A nanobody against rice thioredoxin H4-2

Our target is thioredoxin H4-2 from Oryza sativa subsp. japonica: MGGCVGKGRRHIEEDKLDFKGGNVHVITSKEDWDRKIEEANKDGKIVVANFSASWCGPCRVIAPIYAEMSKTYPQLMFLTIDVDDLMDFSSSWDIRATPTFFFIKNEKQVDKLVGANKPELEKKVQALADGS

Our starting binder is a nanobody: QVQLQESGGGLVQPGGSLRLSCAASGRTSSSYYKSWFRQAPGKEREFVAVADPSGDLTFYADSVQGRFTVSRDDAKNTVYLQMNSLKPEDTAVYYCAIEDDTVISPSSIYWGQGTQVTVSA

Computed backbone of the complex, before any changes:
């Protein structure tokens, strides 16, 4: 489960955050991000973007919750960005801590949550999903 | 400053069990996440298990799911890793780690010194 079952002995895959069972897209490049943001705009979807790291314990605890939300709220687009895989991109977002969640509508940040605050994350996601 | 000391490592046969302990001293907080990592020879350190501040939410690497259990005793400032059904692949130095609810980089994690676990036929 946590990243890889019987595949890849790249230790990073076993260290990667596991979003198994969810509808979360792992951003692999700035170009990938641009495509997903454009897709969300065309579909009228609000984006939840989770900046996280595989070495981050709070990130690991919140990951399955985040994955479950992505199934519960298919009207939202759920993205995750590993800050180590995309260091320059993450720096441009001024990430000072993981996890950090951005809420994006029409390519603009409309809200932000720093830290693994499960109740607050649930509240913000539900509110945005209800308004979509 | 927080200081961490692991104990309970050793040599064990495949199928055996070990219980690791990690005692924290210095400034400690019940708000910390407590986790275990491991590093096998020639490999990078990898995640094993984490418990949130309440101890109610845990997460495990796939390779140890169902065999390892993390728990915490905040009254003793101690986190435990119960390792059952041990395999040669579990051979590694095991590190305890304490994290805030937000983590900036690996250098912001409080690491223990490690305890050796060797599983050999």
């Amino acid at each position: 489960m946590g990243g890889c079952v019987g595949k890849g002995r790249r230790h990073i895959e076993e260290d990667k955050l596991d979003f198994k069972g969810g509808n979360v897209h792992v951003i692999t490049s700035k170009e990938d991000w641009d495509r997903k943001i454009e897709e969300a705009n065309k579909d009228g979807k609000i984006v939840v973007a989770n900046f996280s790291a595989s070495w981050c314990g709070p990130c690991r605890v919140i990951a399955p919750i985040y994955a479950e939300m992505s199934k519960t709220y298919p009207q939202l687009m759920f993205l995750t960005i590993d800050v180590d895989d995309l260091m320059d991109f993450s720096s441009s977002w001024d990430i000072r801590a993981t996890p950090t969640f951005f809420f994006i509508k029409n390519e603009k940040q409309v809200d932000k949550l720093v830290g693994a605050n499960k109740p607050e994350l649930e509240k913000k996601v539900q509110a945005l999903a209800d308004g979509s | 400053q927080v200081q961490l000391q692991e104990s309970g490592g050793g040599l064990v046969q495949p199928g055996g069990s070990l219980r690791l302990s990690c005692a924290a001293s210095g400034r400690t907080s019940s708000s910390y996440y407590k986790s275990w990592f491991r590093q096998a020879p020639g490999k990078e350190r990898e995640f094993v298990a984490v418990a949130d501040p309440s101890g109610d939410l845990t997460f495990y690497a796939d390779s140890v799911q169902g065999r390892f259990t993390v728990s915490r005793d905040d009254a003793k400032n101690t986190v435990y890793l119960q390792m059952n059904s041990l395999k040669p692949e579990d051979t590694a130095v095991y590190y305890c780690a304490i994290e805030d609810d937000t983590v900036i980089s690996p250098s912001s994690i409080y690491w223990g010194q490690g305890t050796q676990v060797t599983v050999s036929a």

The site surrounds the target's W55, C56, G57 and P58, continuing along a helix through R60, V61 and P64 and across loops bearing R96, A97 and T98. The nanobody covers the helix mainly with CDR1 and CDR2, and the loops with CDR3. Numbering runs sequentially along each chain, with no antibody scheme.

Every structure and outcome here comes from computation, and nothing has been measured. Each candidate carries swaps in the binder and is compared with the baseline, the best design so far.

We begin with F59L and I104D, which in this model appear to leave the binder worse at binding. The binder's F59 lies against the target's R60 and P64, and its I104 against the target's R96. An aspartate near arginine looks attractive, but both swaps give up nonpolar surface. The candidate finds no reliable pose, so we cannot see which loss matters.

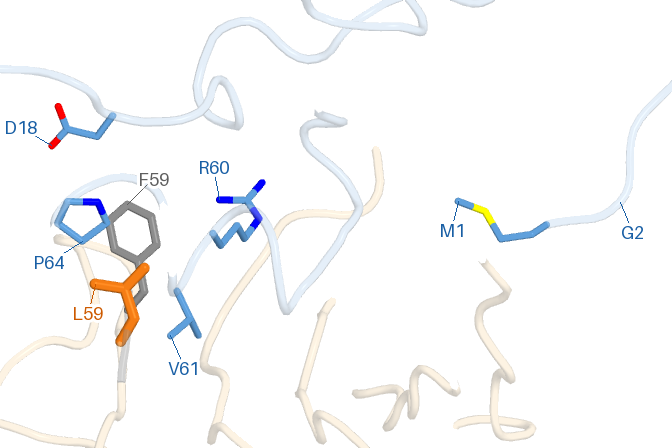
F59L near the target's R60, V61 and P64, with the old side chain gray, the new one orange and target residues blue. Here and below, any dashes link polar atoms that lie close in one sampled model; some don't hold up in repeat predictions, and the text doesn't count them.

For Y33L with D101L, the predicted verdict is destabilizing for binding. The binder's Y33 rests on the target's P58 and V61, while its D101 only grazes the site. Leucine may cover that patch less well than a flat ring, though the new complex is too uncertain to tell.

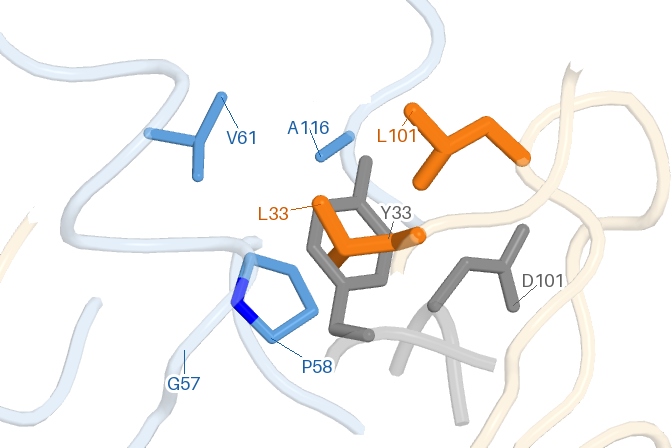
Y33L and D101L with the target's G57, P58, V61 and A116.

The variant with E99K and D100F is expected to associate less readily than the baseline. The binder's D100 hardly meets the target, but its E99 hydrogen-bonds to the backbone of the target's G57 and leans on P58. Here a helix begins, and exposed backbone NH groups generally welcome a negative charge. Lysine reverses that charge, a plausible reason why no convincing pose emerges.

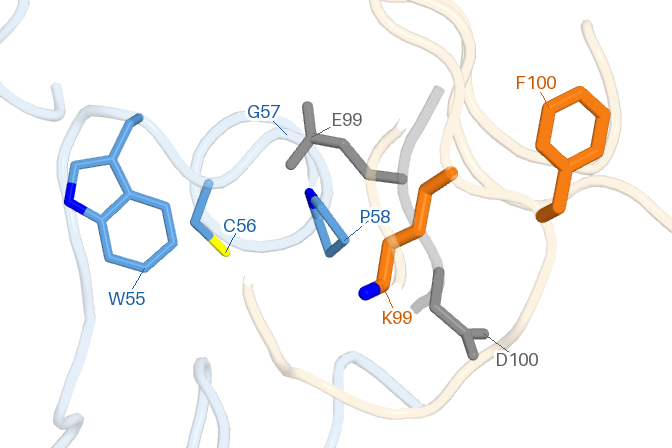
E99K and D100F, laid onto the earlier pose, with the target's W55, C56, G57 and P58.

With E99N and P106V, predicted binding is diminished. Asparagine is neutral and shorter than glutamate, so it may not reach the target's G57. Valine replaces a proline that sits against the target's W55. The placement is uncertain, and either swap could be responsible.

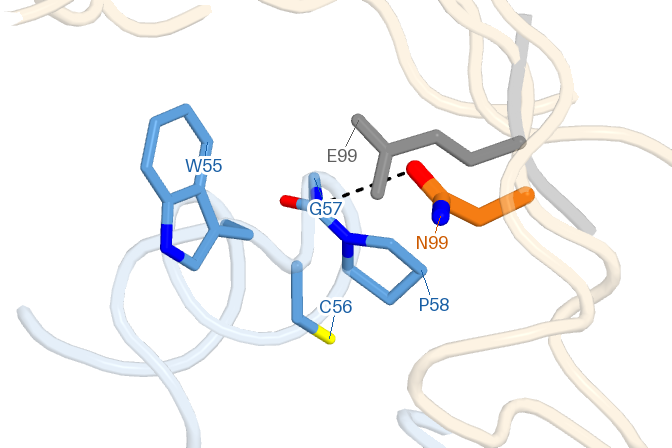
E99N beside the target's W55, C56, G57 and P58.

The computed effect of E99M with S105I is unfavorable. Methionine has the length for the job, but no carboxylate to offer the target's G57. Isoleucine adds bulk where serine merely brushes the target's W55. Again the model cannot settle on a pose.

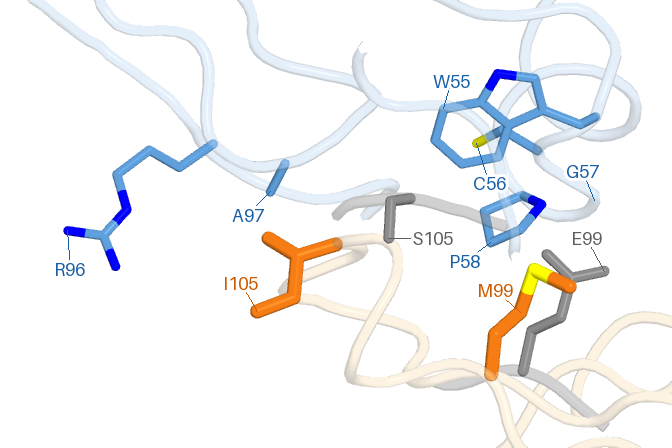
E99M and S105I with the target's W55 to P58, R96 and A97.

According to the prediction, V103P with P106R makes the binder far better at holding the target. Like the valine, proline nestles against the target's W55, C56 and P58 and keeps the backbone hydrogen bonding to T98. Arginine takes over the contact with the target's W55. Elsewhere, the binder's F37 gains the target's R60, while its T102 loses V114. So little changes that the contacts hardly explain the gain, though proline may stiffen CDR3 in a useful shape. Both swaps enter the baseline.

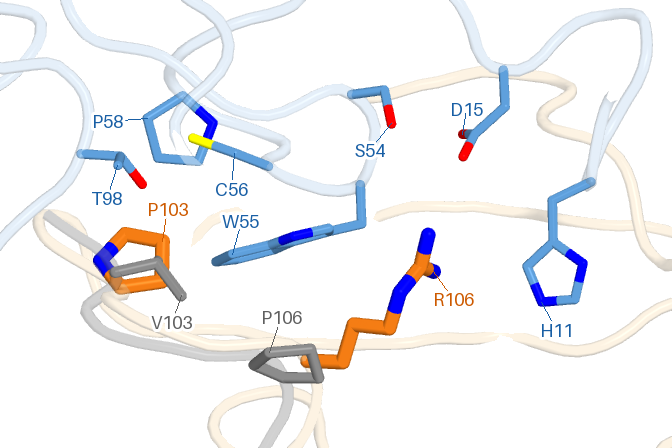
V103P and P106R with target residues including W55, C56, P58 and T98.

E99I with I109F appears to leave the modelled binder far worse at binding. Isoleucine cannot make glutamate's hydrogen bond to the target's G57, and phenylalanine might crowd the target's W55, which the binder's I109 touches. Without a trustworthy pose, both remain guesses.

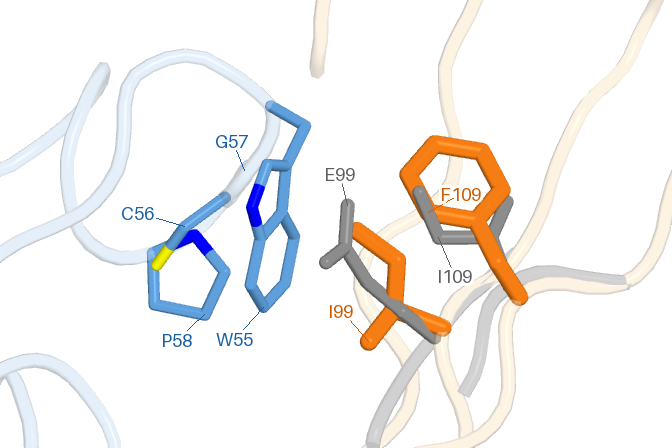
E99I and I109F, laid onto the earlier pose, with the target's W55 to P58.

D100P with D101E comes out about neutral for predicted binding. Before and after, both positions only skim the target's P58, with position 101 also near T98 and G115. This stretch of CDR3 seems tolerant, and we keep the baseline.

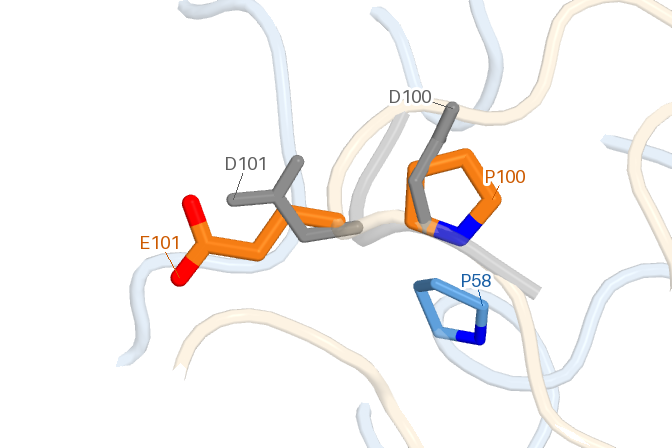
D100P and D101E near the target's P58.

The L57W and P103F variant is predicted to associate far less readily. The binder's L57 lies on the target's V61 and K118, and its P103 fits against W55, C56 and P58. Large aromatic rings may overfill these places, but there is no dependable structure to check.

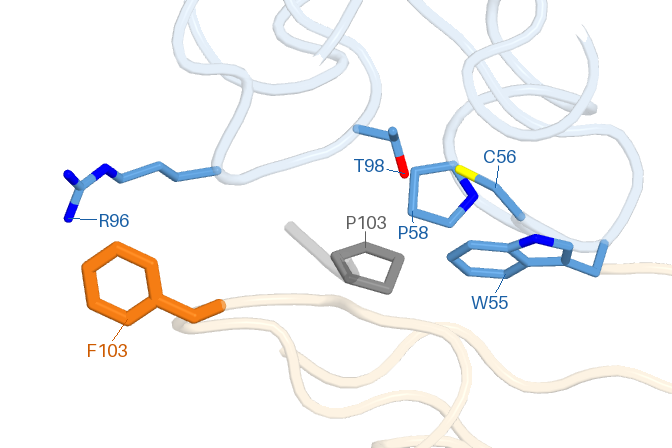
P103F, laid onto the earlier pose, with the target's W55, C56, P58, R96 and T98.

With D100P and I104T, predicted binding is enhanced. Position 100 stays at the fringe. Isoleucine had pressed on the target's I95, R96 and A97, whereas the smaller, polar threonine only brushes W55, R96 and A97. The binder's T102 regains the target's V114, and its P103 loses some hydrogen bonding to T98, though the backbone-to-backbone link remains. Perhaps the loop settles more comfortably. D100P also appeared in a neutral pair, which hints at threonine's contribution without isolating it. We carry both forward.

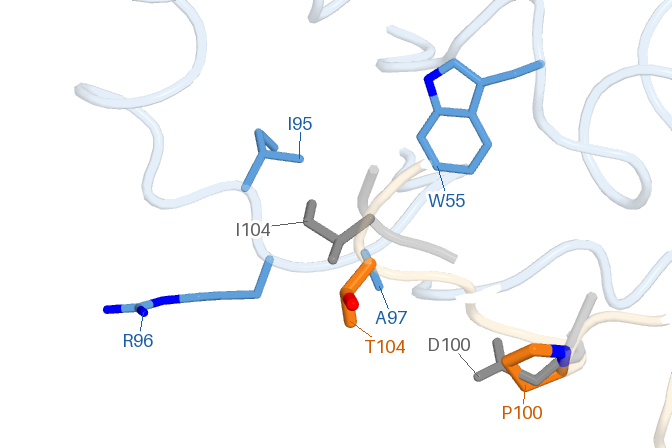
I104T and D100P with the target's W55, I95, R96 and A97.

V50Q with R106Y has a strongly unfavorable computed effect. The binder's V50 touches the target's V61, and in this baseline its R106 both lies on W55 and forms a salt bridge with the target's D84. The swaps put a polar amide on a greasy patch and remove that charge pair. No credible pose results.

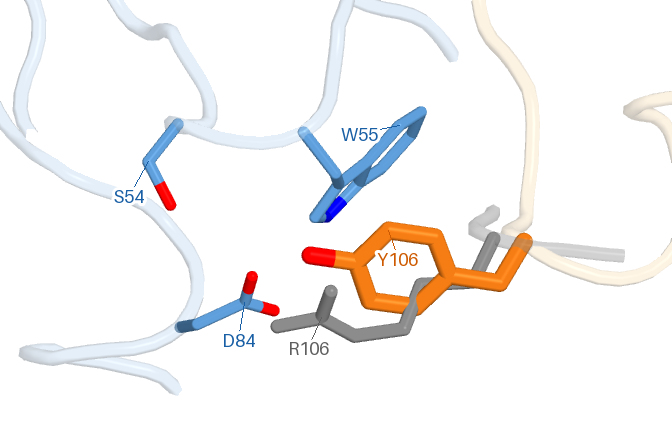
R106Y, laid onto the earlier pose, with the target's S54, W55 and D84.

The prediction has T102I with P103I making the binder far worse at holding the target. The binder's T102 meets the target's V114, and its P103 links to the backbone of T98. Isoleucines add bulk and release proline's constraint, which may disturb the loop's fit, though the complex is too poorly defined to show it.

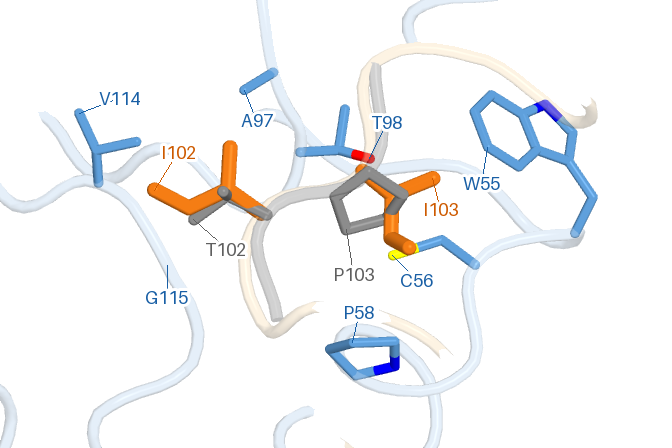
T102I and P103I with target residues including W55, P58, T98 and V114.

In this model, Y32N with K34M appears to leave the binder better at binding. Neither position touches the target consistently, before or after, so contacts offer no explanation. The swaps might help the nanobody's own fold around its Y33. Both join the baseline.

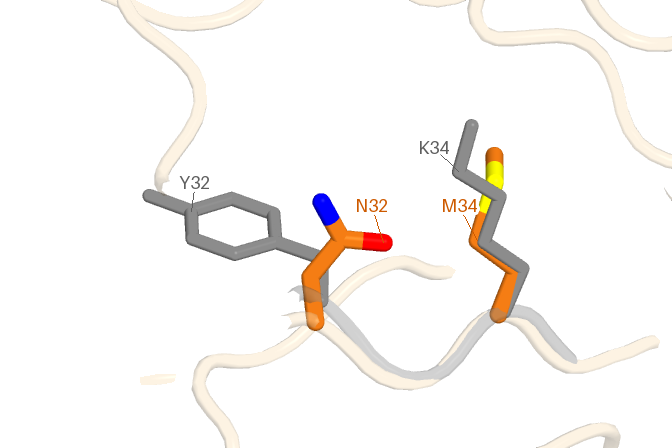
Y32N and K34M, with no target residue close enough to draw.

For F59Y with R106Y, the predicted verdict is roughly neutral. Y59 keeps the target's R60 and P64, and adds contact and a hydrogen bond with D18. Y106 gives up the salt bridge to the target's D84 but keeps W55 and reaches I12, as do the binder's F37 and W111. Gains and losses may cancel, and the baseline stays. Since R106Y can be tolerated, suspicion for the earlier loss shifts toward V50Q, although the backgrounds differ.

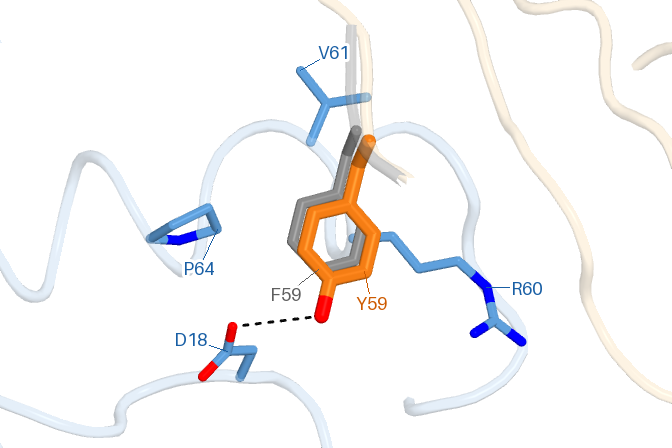
F59Y with the target's D18, R60, V61 and P64.

The variant carrying L57Q and R106W is expected to associate less readily. Glutamine keeps the target's V61 but loses leucine's contacts with I65 and K118. Tryptophan spreads over the target's R10, I12 and W55 while abandoning D84. The binder's Y33, F37 and V50 gain contacts, and its T102 loses the target's V114. Evidently, new contacts need not repay lost ones.

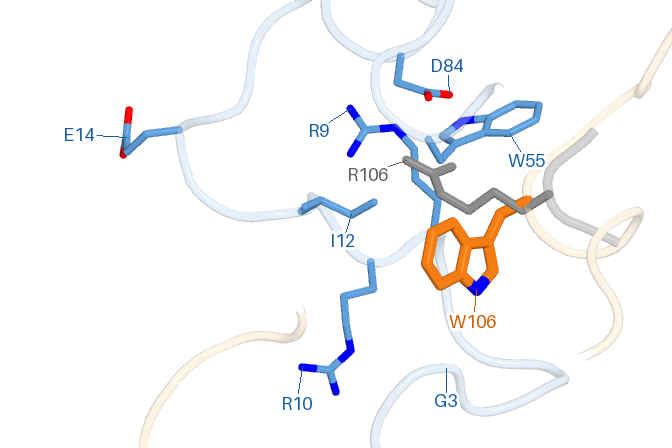
R106W with target residues including R10, I12, W55 and D84.

With F59W and R106N, predicted binding is greatly diminished. Tryptophan touches the target's D18 and P64 but leaves R60, which both phenylalanine and tyrosine cover. Asparagine stays on the target's W55 without the salt bridge, and the binder's T102 again loses V114. This time, little seems to compensate for the missing charge pair.

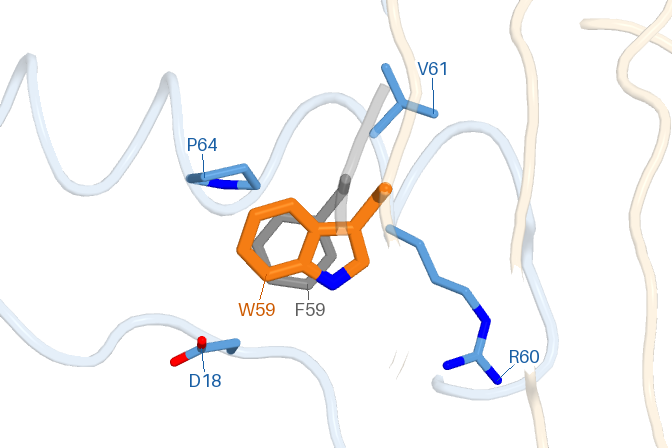
F59W with the target's D18, R60, V61 and P64.

The computed effect of E99Q with P103E is strongly unfavorable. Glutamine still hydrogen-bonds to the target's G57 backbone, and to that of W55 too. But glutamate at 103 leaves the target's W55, P58 and T98 for A97 and V114. The pose shifts, pulling the binder's L57 off K118 and its T102 off V114. A charge probably suits proline's nonpolar niche poorly, though glutamine may share the blame.

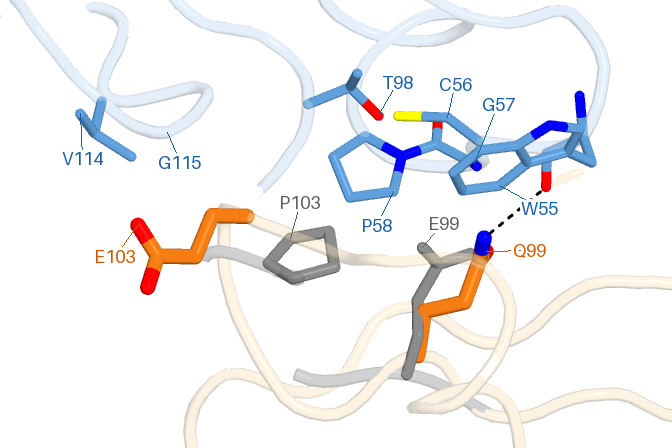
P103E and E99Q, with the old binder laid onto the new pose, near the target's W55, G57, P58, T98 and V114.

According to the prediction, E99M with R106F makes the binder far worse at holding the target. Methionine lies along the target's C56, G57 and P58 without the hydrogen bond, and phenylalanine keeps W55 without the bridge to D84. The binder's P103 recovers hydrogen bonding to the target's T98, while its L57 loses K118. Nonpolar contact seems a poor substitute for these polar anchors.

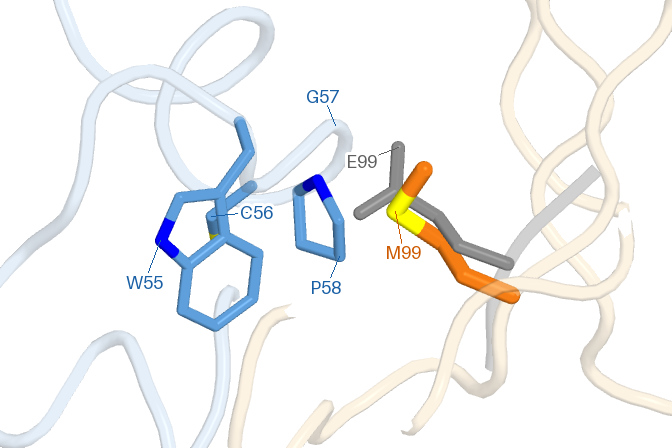
E99M with the target's W55, C56, G57 and P58.

The best design overall therefore carries Y32N, K34M, D100P, V103P, I104T and P106R. It is predicted to bind far better than the start, with a confidently modelled interface.

Its sequence is: QVQLQESGGGLVQPGGSLRLSCAASGRTSSSNYMSWFRQAPGKEREFVAVADPSGDLTFYADSVQGRFTVSRDDAKNTVYLQMNSLKPEDTAVYYCAIEPDTPTSRSSIYWGQGTQVTVSA

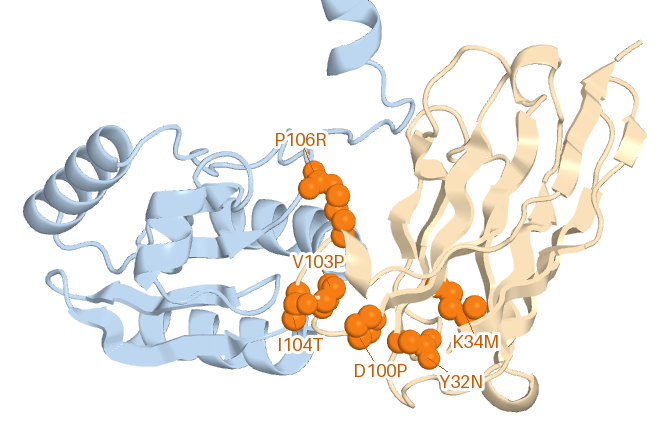
The final complex, target pale blue and binder pale orange, with side chains that differ from the start as orange spheres.

So what does this target want? Remembering that the swaps all came in pairs, the predictions favor glutamate at binder position 99, facing the target's G57 backbone; every candidate replacing it fares worse. They favor compact proline at 103, against the target's W55 and P58 and bonded to T98, with threonines on either side. At 106 they favor arginine, which serves both the target's W55 and D84, although tyrosine is tolerated alongside F59Y.

Over the target's helix, they favor keeping the binder's Y33, F47, V50 and L57 as a largely nonpolar cover, with phenylalanine or tyrosine at 59 spanning the target's R60 and P64. Binder positions 100 and 101 leave some freedom, and 32 and 34 deserve attention even without steady contact. The predictions discourage bulk or charge at 103, polar amides at 50 and 57, tryptophan at 57 or 59, and trading away both charged anchors for more nonpolar surface.